# Tuning a minibinder against the bacterial UPF0235 protein HOO96_11730

A loop methionine is the most distinctive residue of this site on the bacterial UPF0235 protein HOO96_11730. With the proline and valine that follow it, it forms a hydrophobic patch, while the rest of the site offers arginines and glycine backbone. The binder is a helical protein of 75 residues. All structures and binding outcomes here are computed, and none is an experimental measurement.

Target sequence: MRIEVYAKPRAKKSAILGAREGALEVALAAMPVEGAANDELVATLAKALGLRKADVELVRGQGSRTKLVILHGIAEADLRARLDLLSR

Starting binder: SIGDMNLAQVEDALWDLQDEKMDARDAYEAQVNREVAGSGMTNDEIEDYVDRVINARFARRFRALTRAYHRLLAQ

Co-folded model of the target and the binder:
Amino acid sequence: MRIEVYAKPRAKKSAILGAREGALEVALAAMPVEGAANDELVATLAKALGLRKADVELVRGQGSRTKLVILHGIAEADLRARLDLLSR
Amino acid sequence: SIGDMNLAQVEDALWDLQDEKMDARDAYEAQVNREVAGSGMTNDEIEDYVDRVINARFARRFRALTRAYHRLLAQ
């Protein structure tokens, strides 16, 4: 499944903040040094969605605020269900 | 000067530099897309080219601040 991700830096804790207009907003607690933010994004999505890091593919926007991600082995309905559980 | 900064100041400077870089990247990507319209270049090729130019433009300043950041963390 393809999703758009908007990375929000300078967070105290990395977490999925929510979904808006077909994009996920993800808070990242990594400094902008040597790809740390992109690595933290992959780890945050994998942990929050119960996926392996290998199932989270950053395919575009490595140098951009908005990123294109493929979540392998998950459909839109499954993603929505997992996001609903994170919202409590 | 960088040598006089504390950790919080270096962290703020890294974020300010990142914001400056992203603004420059967005502007340059828009320019490149206009210049190569109809050329057959893929989005991946354009993105790689834009990133290469922008990363080179900001590399010295990022390297200097990143060194200071790691030095202050090691204290």

Mutations are always in the binder, and target residues are labelled as such. Each trial is compared with the parent, meaning the best design so far.

## Trial 1: E11L, W15F, M22S

On helix 1, E11 rests against target M31, W15 covers target P9, R10, A30, M31 and P32, and M22 lies along target G63, S64 and R65. After these mutations, the binder is predicted to hold on more loosely than the parent, so the starting design stays. No reliable pose emerges, so contacts cannot explain the loss.

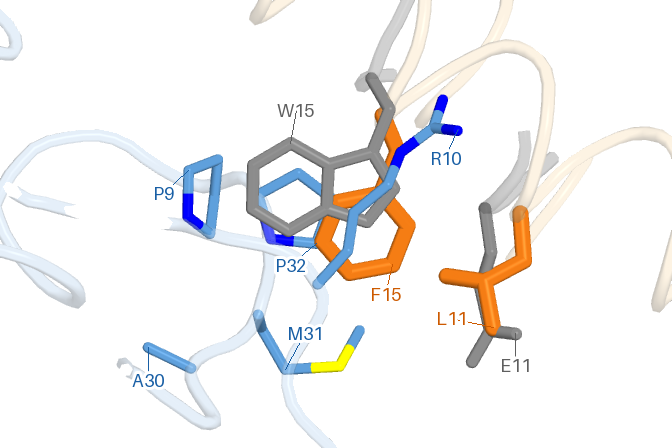
W15F and E11L near target P9, R10, M31 and P32, with old side chains gray, new ones orange and target residues blue. These views use one predicted model apiece and draw its polar contacts as dashes; the discussion ignores those that don't recur across predictions.

## Trial 2: M22F, E47L, N55D

M22 contacts the target loop from G63 to R65. On helix 2, E47 pairs with target R60 and hydrogen-bonds to the target G61 backbone, while N55 has no steady partner. This variant likely ranks alongside the parent, which is kept.

F22 retains target S64 and R65, L47 only packs against target R60, and D55 grazes target G63. Binder R25 moves its hydrogen bond from target G63 to S64. Hydrophobic packing may offset the lost polar contacts.

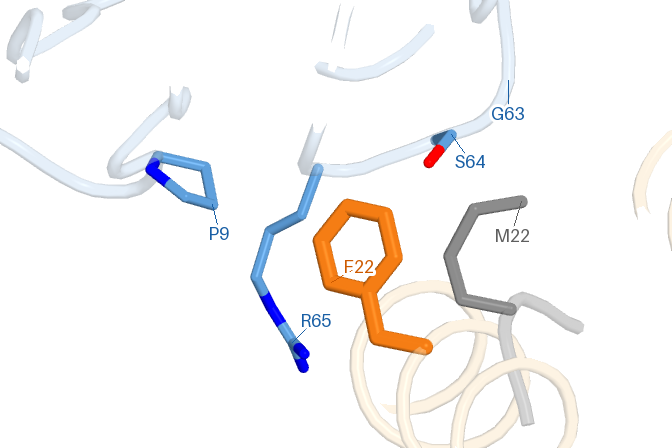
M22F beside target G63, S64 and R65.

## Trial 3: E11K, N43D

E11 leans on target M31, and N43 on helix 2 touches target R60. The predicted effect on affinity is strongly beneficial, and both mutations carry forward.

K11 still meets target M31 and D43 only brushes target R60, so contacts alone don't explain the gain. An acid near that arginine may improve the electrostatics, but this trial cannot divide the credit.

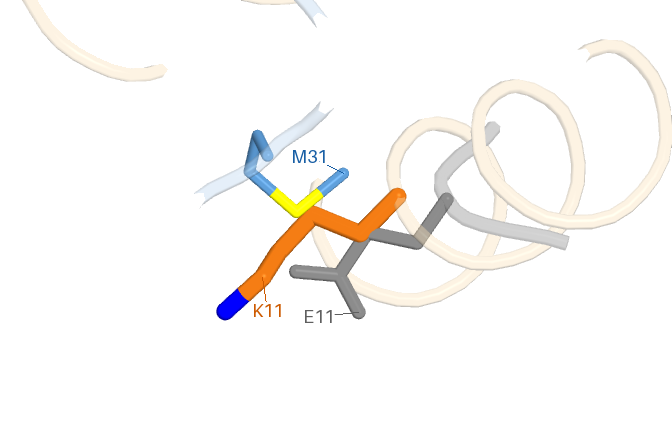
E11K next to target M31.

## Trial 4: L14I, M22V

L14 on helix 1 sits against target M31, P32 and V33, and M22 spans target G63 to R65. The pair is computed to be unfavorable for binding and is dropped.

I14 misses target V33, and V22 reaches only target R65. Binder R25 loses its hydrogen bond to target G63, and binder D26 its salt bridge to target R65. These beta-branched side chains probably lack reach, and they also suit helices less well.

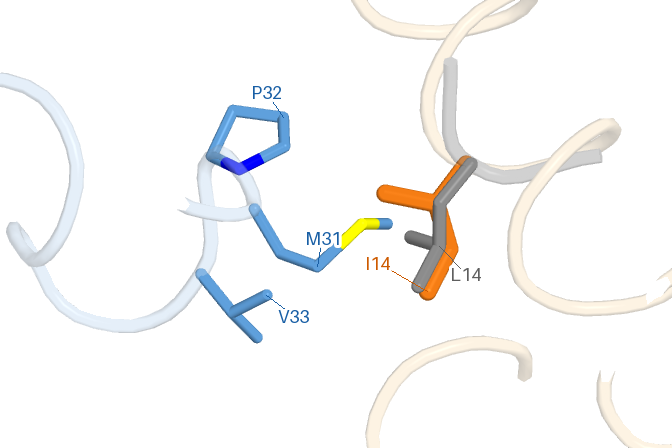
L14I with target M31, P32 and V33.

## Trial 5: W15I, R25N

In this parent, W15 covers target R10, M31 and P32. R25, further along helix 1, hydrogen-bonds to the target G63 backbone and touches target S64. In the model, the mutations hurt binding badly, and the parent stands.

I15 reaches the same residues plus target P9, and N25 keeps the backbone bond but leaves target S64. Binder D19 trades its salt bridge with target R10 for a backbone hydrogen bond with target R65. The smaller side chains may fill the interface less completely.

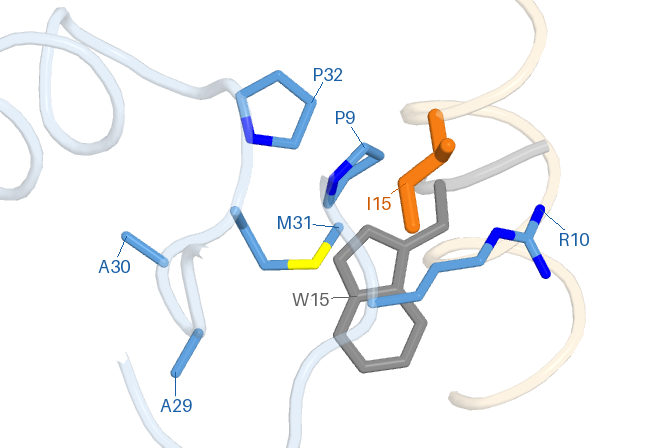
W15I among target P9, R10, M31 and P32.

## Trial 6: W15Y, E47D

W15 lies over target R10, M31 and P32, while E47 engages target R60 and the target G61 backbone. The predicted outcome is an improvement, and this variant becomes the parent.

Y15 keeps the same partners, as does D47, though without the salt bridge. Backbone hydrogen bonds appear between binder D12 and target R10, and between binder D51 and target G63. A smaller ring, a shorter acid or both may let the helices settle more snugly.

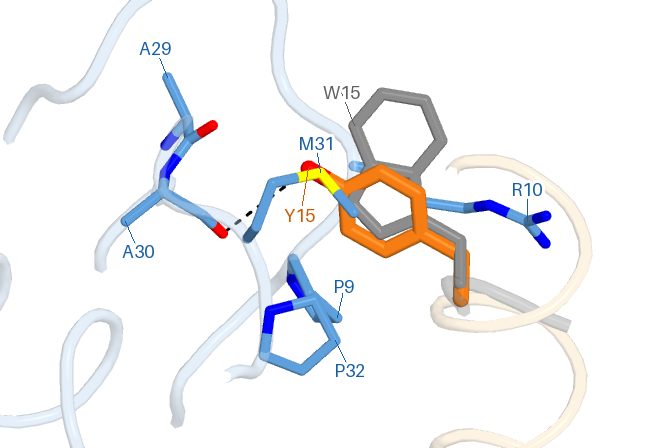
W15Y facing target R10, M31 and P32.

## Trial 7: Y15F, R25M

Y15 contacts target R10, M31 and P32, and R25 bonds to the target G63 backbone. The mutated binder is expected to grip less tightly than the parent and is set aside.

F15 preserves the ring's contacts, but M25 merely touches target G63. Binder D47 and D51 also lose their hydrogen bonds to the target backbone. Methionine's side chain cannot donate a hydrogen bond, which makes position 25 the likelier cause.

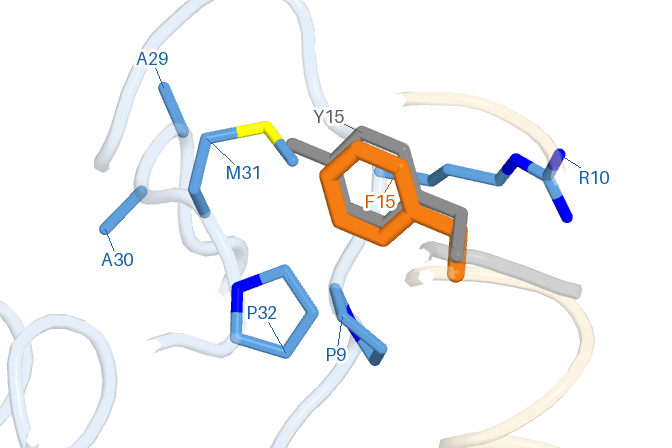
Y15F alongside target R10, M31 and P32.

## Trial 8: D12W, Q18M, R25S

All three sit on helix 1: D12 shares a backbone hydrogen bond with target R10, Q18 rests on target P32, and R25 holds target G63 and S64. The variant likely ranks far below the parent, which remains.

Its placement is too uncertain to read contacts from. Plausibly, serine cannot reach the loop, or replacing an acid with a bulky ring near target R10 is costly.

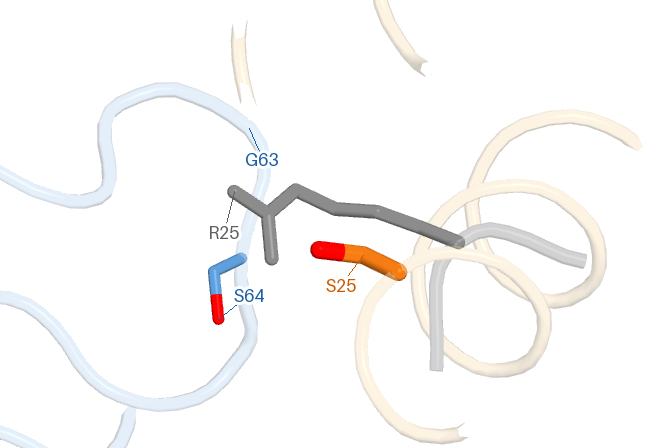
R25S near target G63 and S64.

## Trial 9: L14Y, D47Y

L14 nestles against target M31 and V33, and D47 meets target R60 and the target G61 backbone. The modelled effect on affinity is severely detrimental, so neither mutation is kept.

The binder docks differently. Y14 grazes target G22, while Y47 lies against target R65 and hydrogen-bonds to target T66. The original arrangement may have no room for one or both rings.

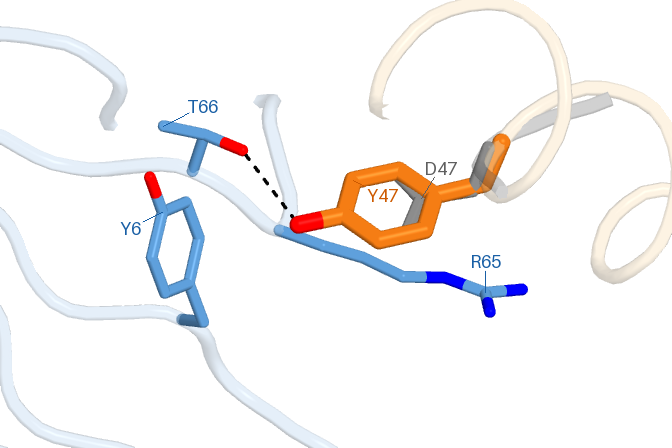
D47Y with target Y6, R65 and T66, the old binder laid onto the new pose.

## Trial 10: R25K, Y69F

R25 bonds to the target G63 backbone, and Y69 on helix 2 covers target M31 and V33. These conservative swaps are predicted to be highly unfavorable, leaving the parent in place.

F69 keeps both contacts. K25 bonds to target S64 instead, and binder D12 and D51 lose their backbone hydrogen bonds. This suggests that positive charge alone cannot replace arginine's flat guanidinium group, although the missing tyrosine hydroxyl could also matter.

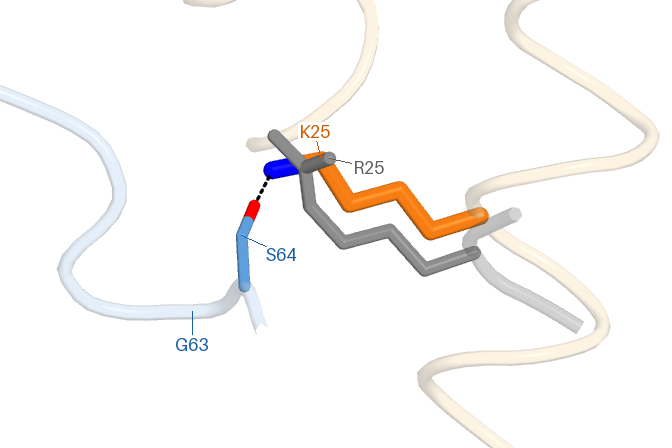
R25K beside target G63 and S64.

## Trial 11: Q18M, R25Y

Q18 touches target P32, and R25 engages target G63 and S64. By the calculation, the mutations hurt binding greatly, and both are discarded.

M18 adds target P9, while Y25 stays against the loop without the backbone hydrogen bond. Binder D51 also loses its bond to target G63, and binder D19 replaces D26 as the salt-bridge partner of target R65. Packing seems a poor substitute for hydrogen bonding at this glycine.

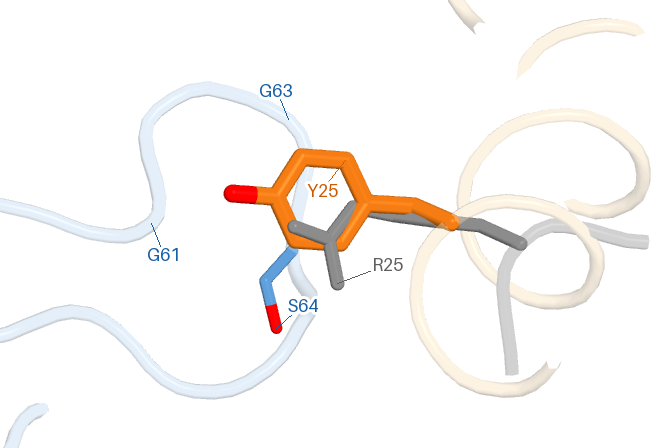
R25Y with target G61, G63 and S64.

## Trial 12: D19Y, D47Q

D19 on helix 1 forms a salt bridge with target R10, and D47 contacts target R60 and G61. The expected outcome for target engagement is a large loss, so the parent is unchanged.

Y19 hydrogen-bonds to the target P9 backbone, and binder D12 takes over the salt bridge. Q47 still touches target R60, but neither it nor binder R25 bonds to the target backbone. Removing two acids probably weakens the attraction to this arginine-rich surface.

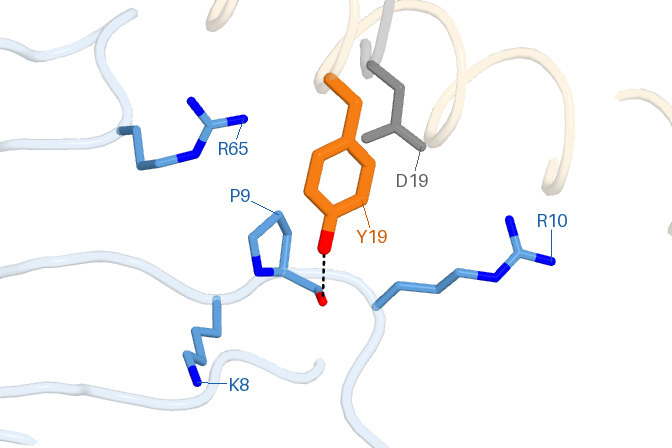
D19Y near target K8, P9, R10 and R65.

## Trial 13: Y15F, M22L, D26E

Y15 covers target R10, M31 and P32, M22 runs along target G63 to R65, and D26 on helix 1 pairs with target R65. After these mutations, the binder is predicted to hold on more tightly, and it becomes the parent.

F15 and E26 keep their partners, and L22 contacts target S64 and R65. Binder D12 exchanges its backbone bond with target R10 for a salt bridge, and binder Q18 gains target P9. Glutamate suits a helix better than aspartate and reaches further, which may help, but no mutation is isolated here.

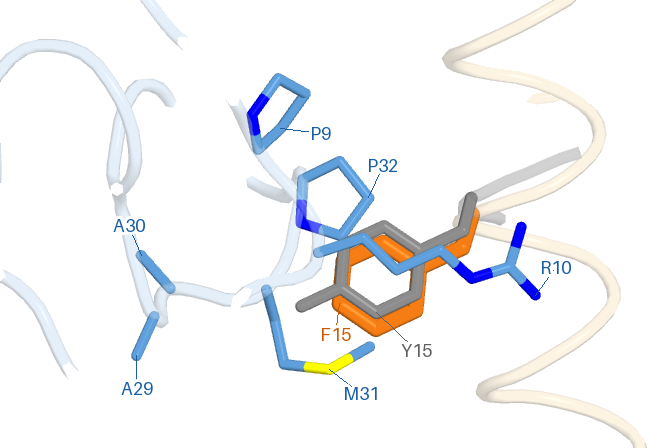
Y15F among target P9, R10, M31 and P32.

## Trial 14: K11E, F15W

Both mutations restore starting residues. K11 touches target M31, and F15 meets target R10, M31 and P32. The variant likely ranks far below the parent and is not kept.

E11 still contacts target M31, and W15 adds target P9 and A30, while binder Q18 loses target P9. A wider footprint need not be better: tryptophan may crowd its neighbor, and the charge reversal may carry its own cost.

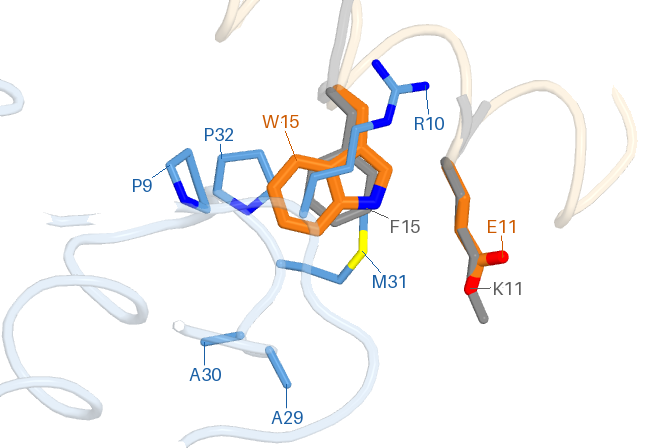
F15W and K11E with target P9, R10, A30, M31 and P32.

## Trial 15: F15Y, L22R, D51K

F15 sits on target R10, M31 and P32, L22 on target S64 and R65, and D51 on helix 2 skims target Q62 and G63. The computed effect on affinity is strongly detrimental, and the parent stays.

No dependable pose is available. Since tyrosine served at position 15 in an earlier parent, repulsion between the new positive charges and the target's arginines is the more plausible cause.

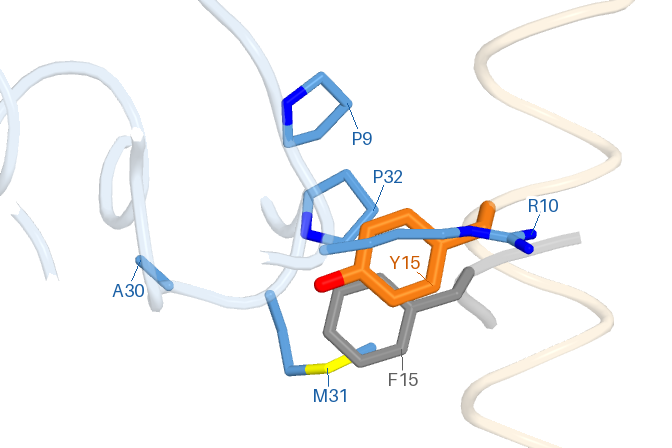
F15Y beside target R10, M31 and P32.

## Trial 16: D43N, F62W

In this parent, D43 forms a salt bridge with target R60, and binder F62 only just reaches target P32. The pair is predicted to be very unfavorable for binding and is dropped.

W62 now packs against target P32, but N43 hardly meets target R60. Binder D47 loses its bond to target G61, and binder T66 leaves target V33. The missing charge is a likely cause, consistent with trial 3, though the larger ring may also displace helix 2.

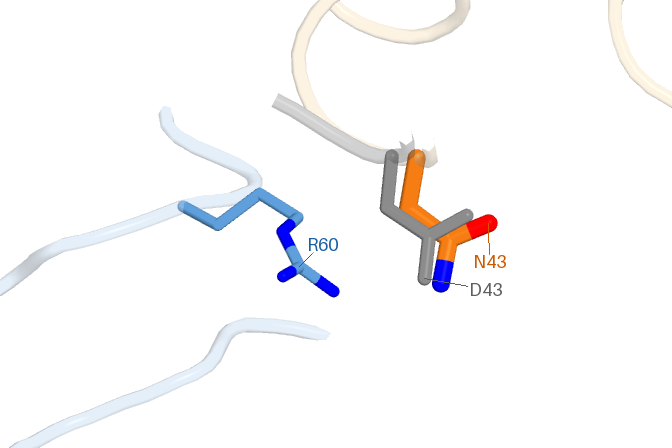
D43N next to target R60.

## Trial 17: F15I, D51Y

F15 lies across target R10, M31 and P32, and D51 lightly touches target Q62 and G63. In the model, these mutations hurt binding severely, so the parent is retained.

The binder cannot be placed with confidence. As in trial 5, isoleucine may be a poor replacement for a flat ring, but tyrosine at position 51 also removes an acid and adds bulk near the target loop.

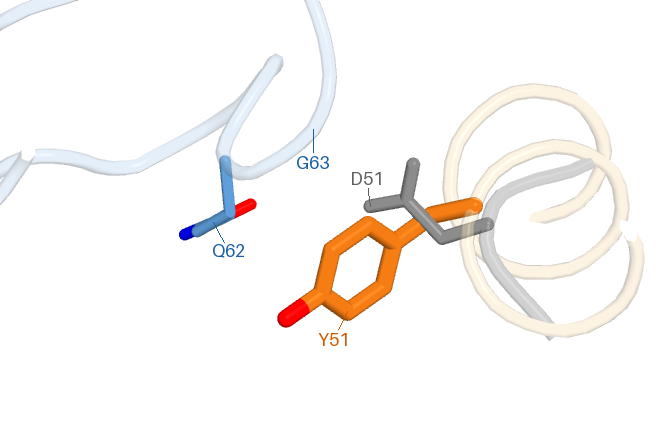
D51Y near target Q62 and G63, the variant laid onto the earlier design's pose.

## Trial 18: N6T, K11Q, F15W

N6 lies in a binder loop with no lasting target contact. K11 touches target M31, and F15 covers target R10, M31 and P32. The predicted outcome is a large loss, and the parent stands.

T6 likewise finds no steady partner, and Q11 keeps target M31. W15 again spreads onto target P9 and A30 as binder Q18 loses target P9. This echoes trial 14, but both trials remove lysine and add tryptophan, so the two effects remain entangled.

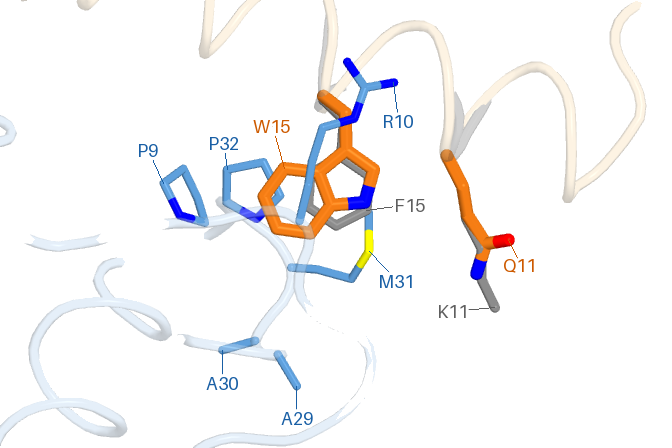
F15W and K11Q with target P9, R10, A30, M31 and P32.

## What this target wants from a binder

The best design comes from trial 13 and carries E11K, W15F, M22L, D26E, N43D and E47D. It is predicted to bind far better than the start, with a confidently modelled interface.

Final binder: SIGDMNLAQVKDALFDLQDEKLDAREAYEAQVNREVAGSGMTDDEIDDYVDRVINARFARRFRALTRAYHRLLAQ

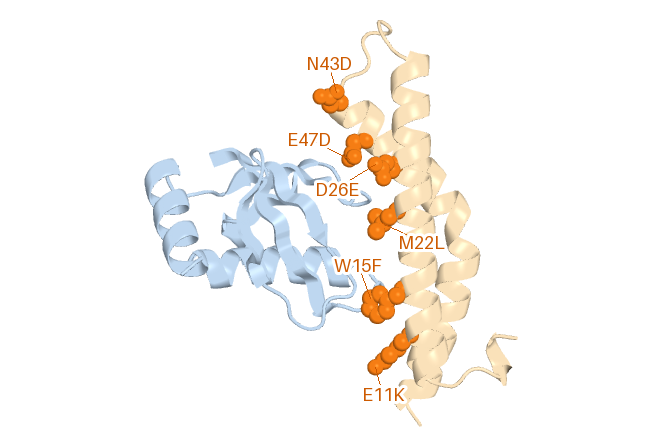
The final complex, with the target pale blue, the binder pale orange and side chains that differ from the start as orange spheres.

Mutations were always tested in groups, so preferences at single positions are inferences. Around target M31, P32 and V33, the predictions favor hydrophobic cover from binder L14, Y69 and a single aromatic ring at position 15, phenylalanine or tyrosine. Binder K11, Q18 and T66 complete this patch, and binder H70 hydrogen-bonds to target E34.

They also favor acids facing each arginine: binder D12, D16 and D19 for target R10, binder D23 and E26 for target R65, and binder D43, D44 and D47 for target R60. Binder R25 and D47 bond to the backbone at target G63 and G61 respectively, while binder L22 packs against target S64 and R65.

The predictions argue against replacing binder R25, since every variant lacking it fares worse. Also best avoided are beta-branched residues at binder positions 14, 15 and 22, tryptophan at 15 combined with loss of K11, and tyrosines at 14 and 47 together. The same goes for removing the acids at 19 or 43, or adding positive charge at 22 and 51.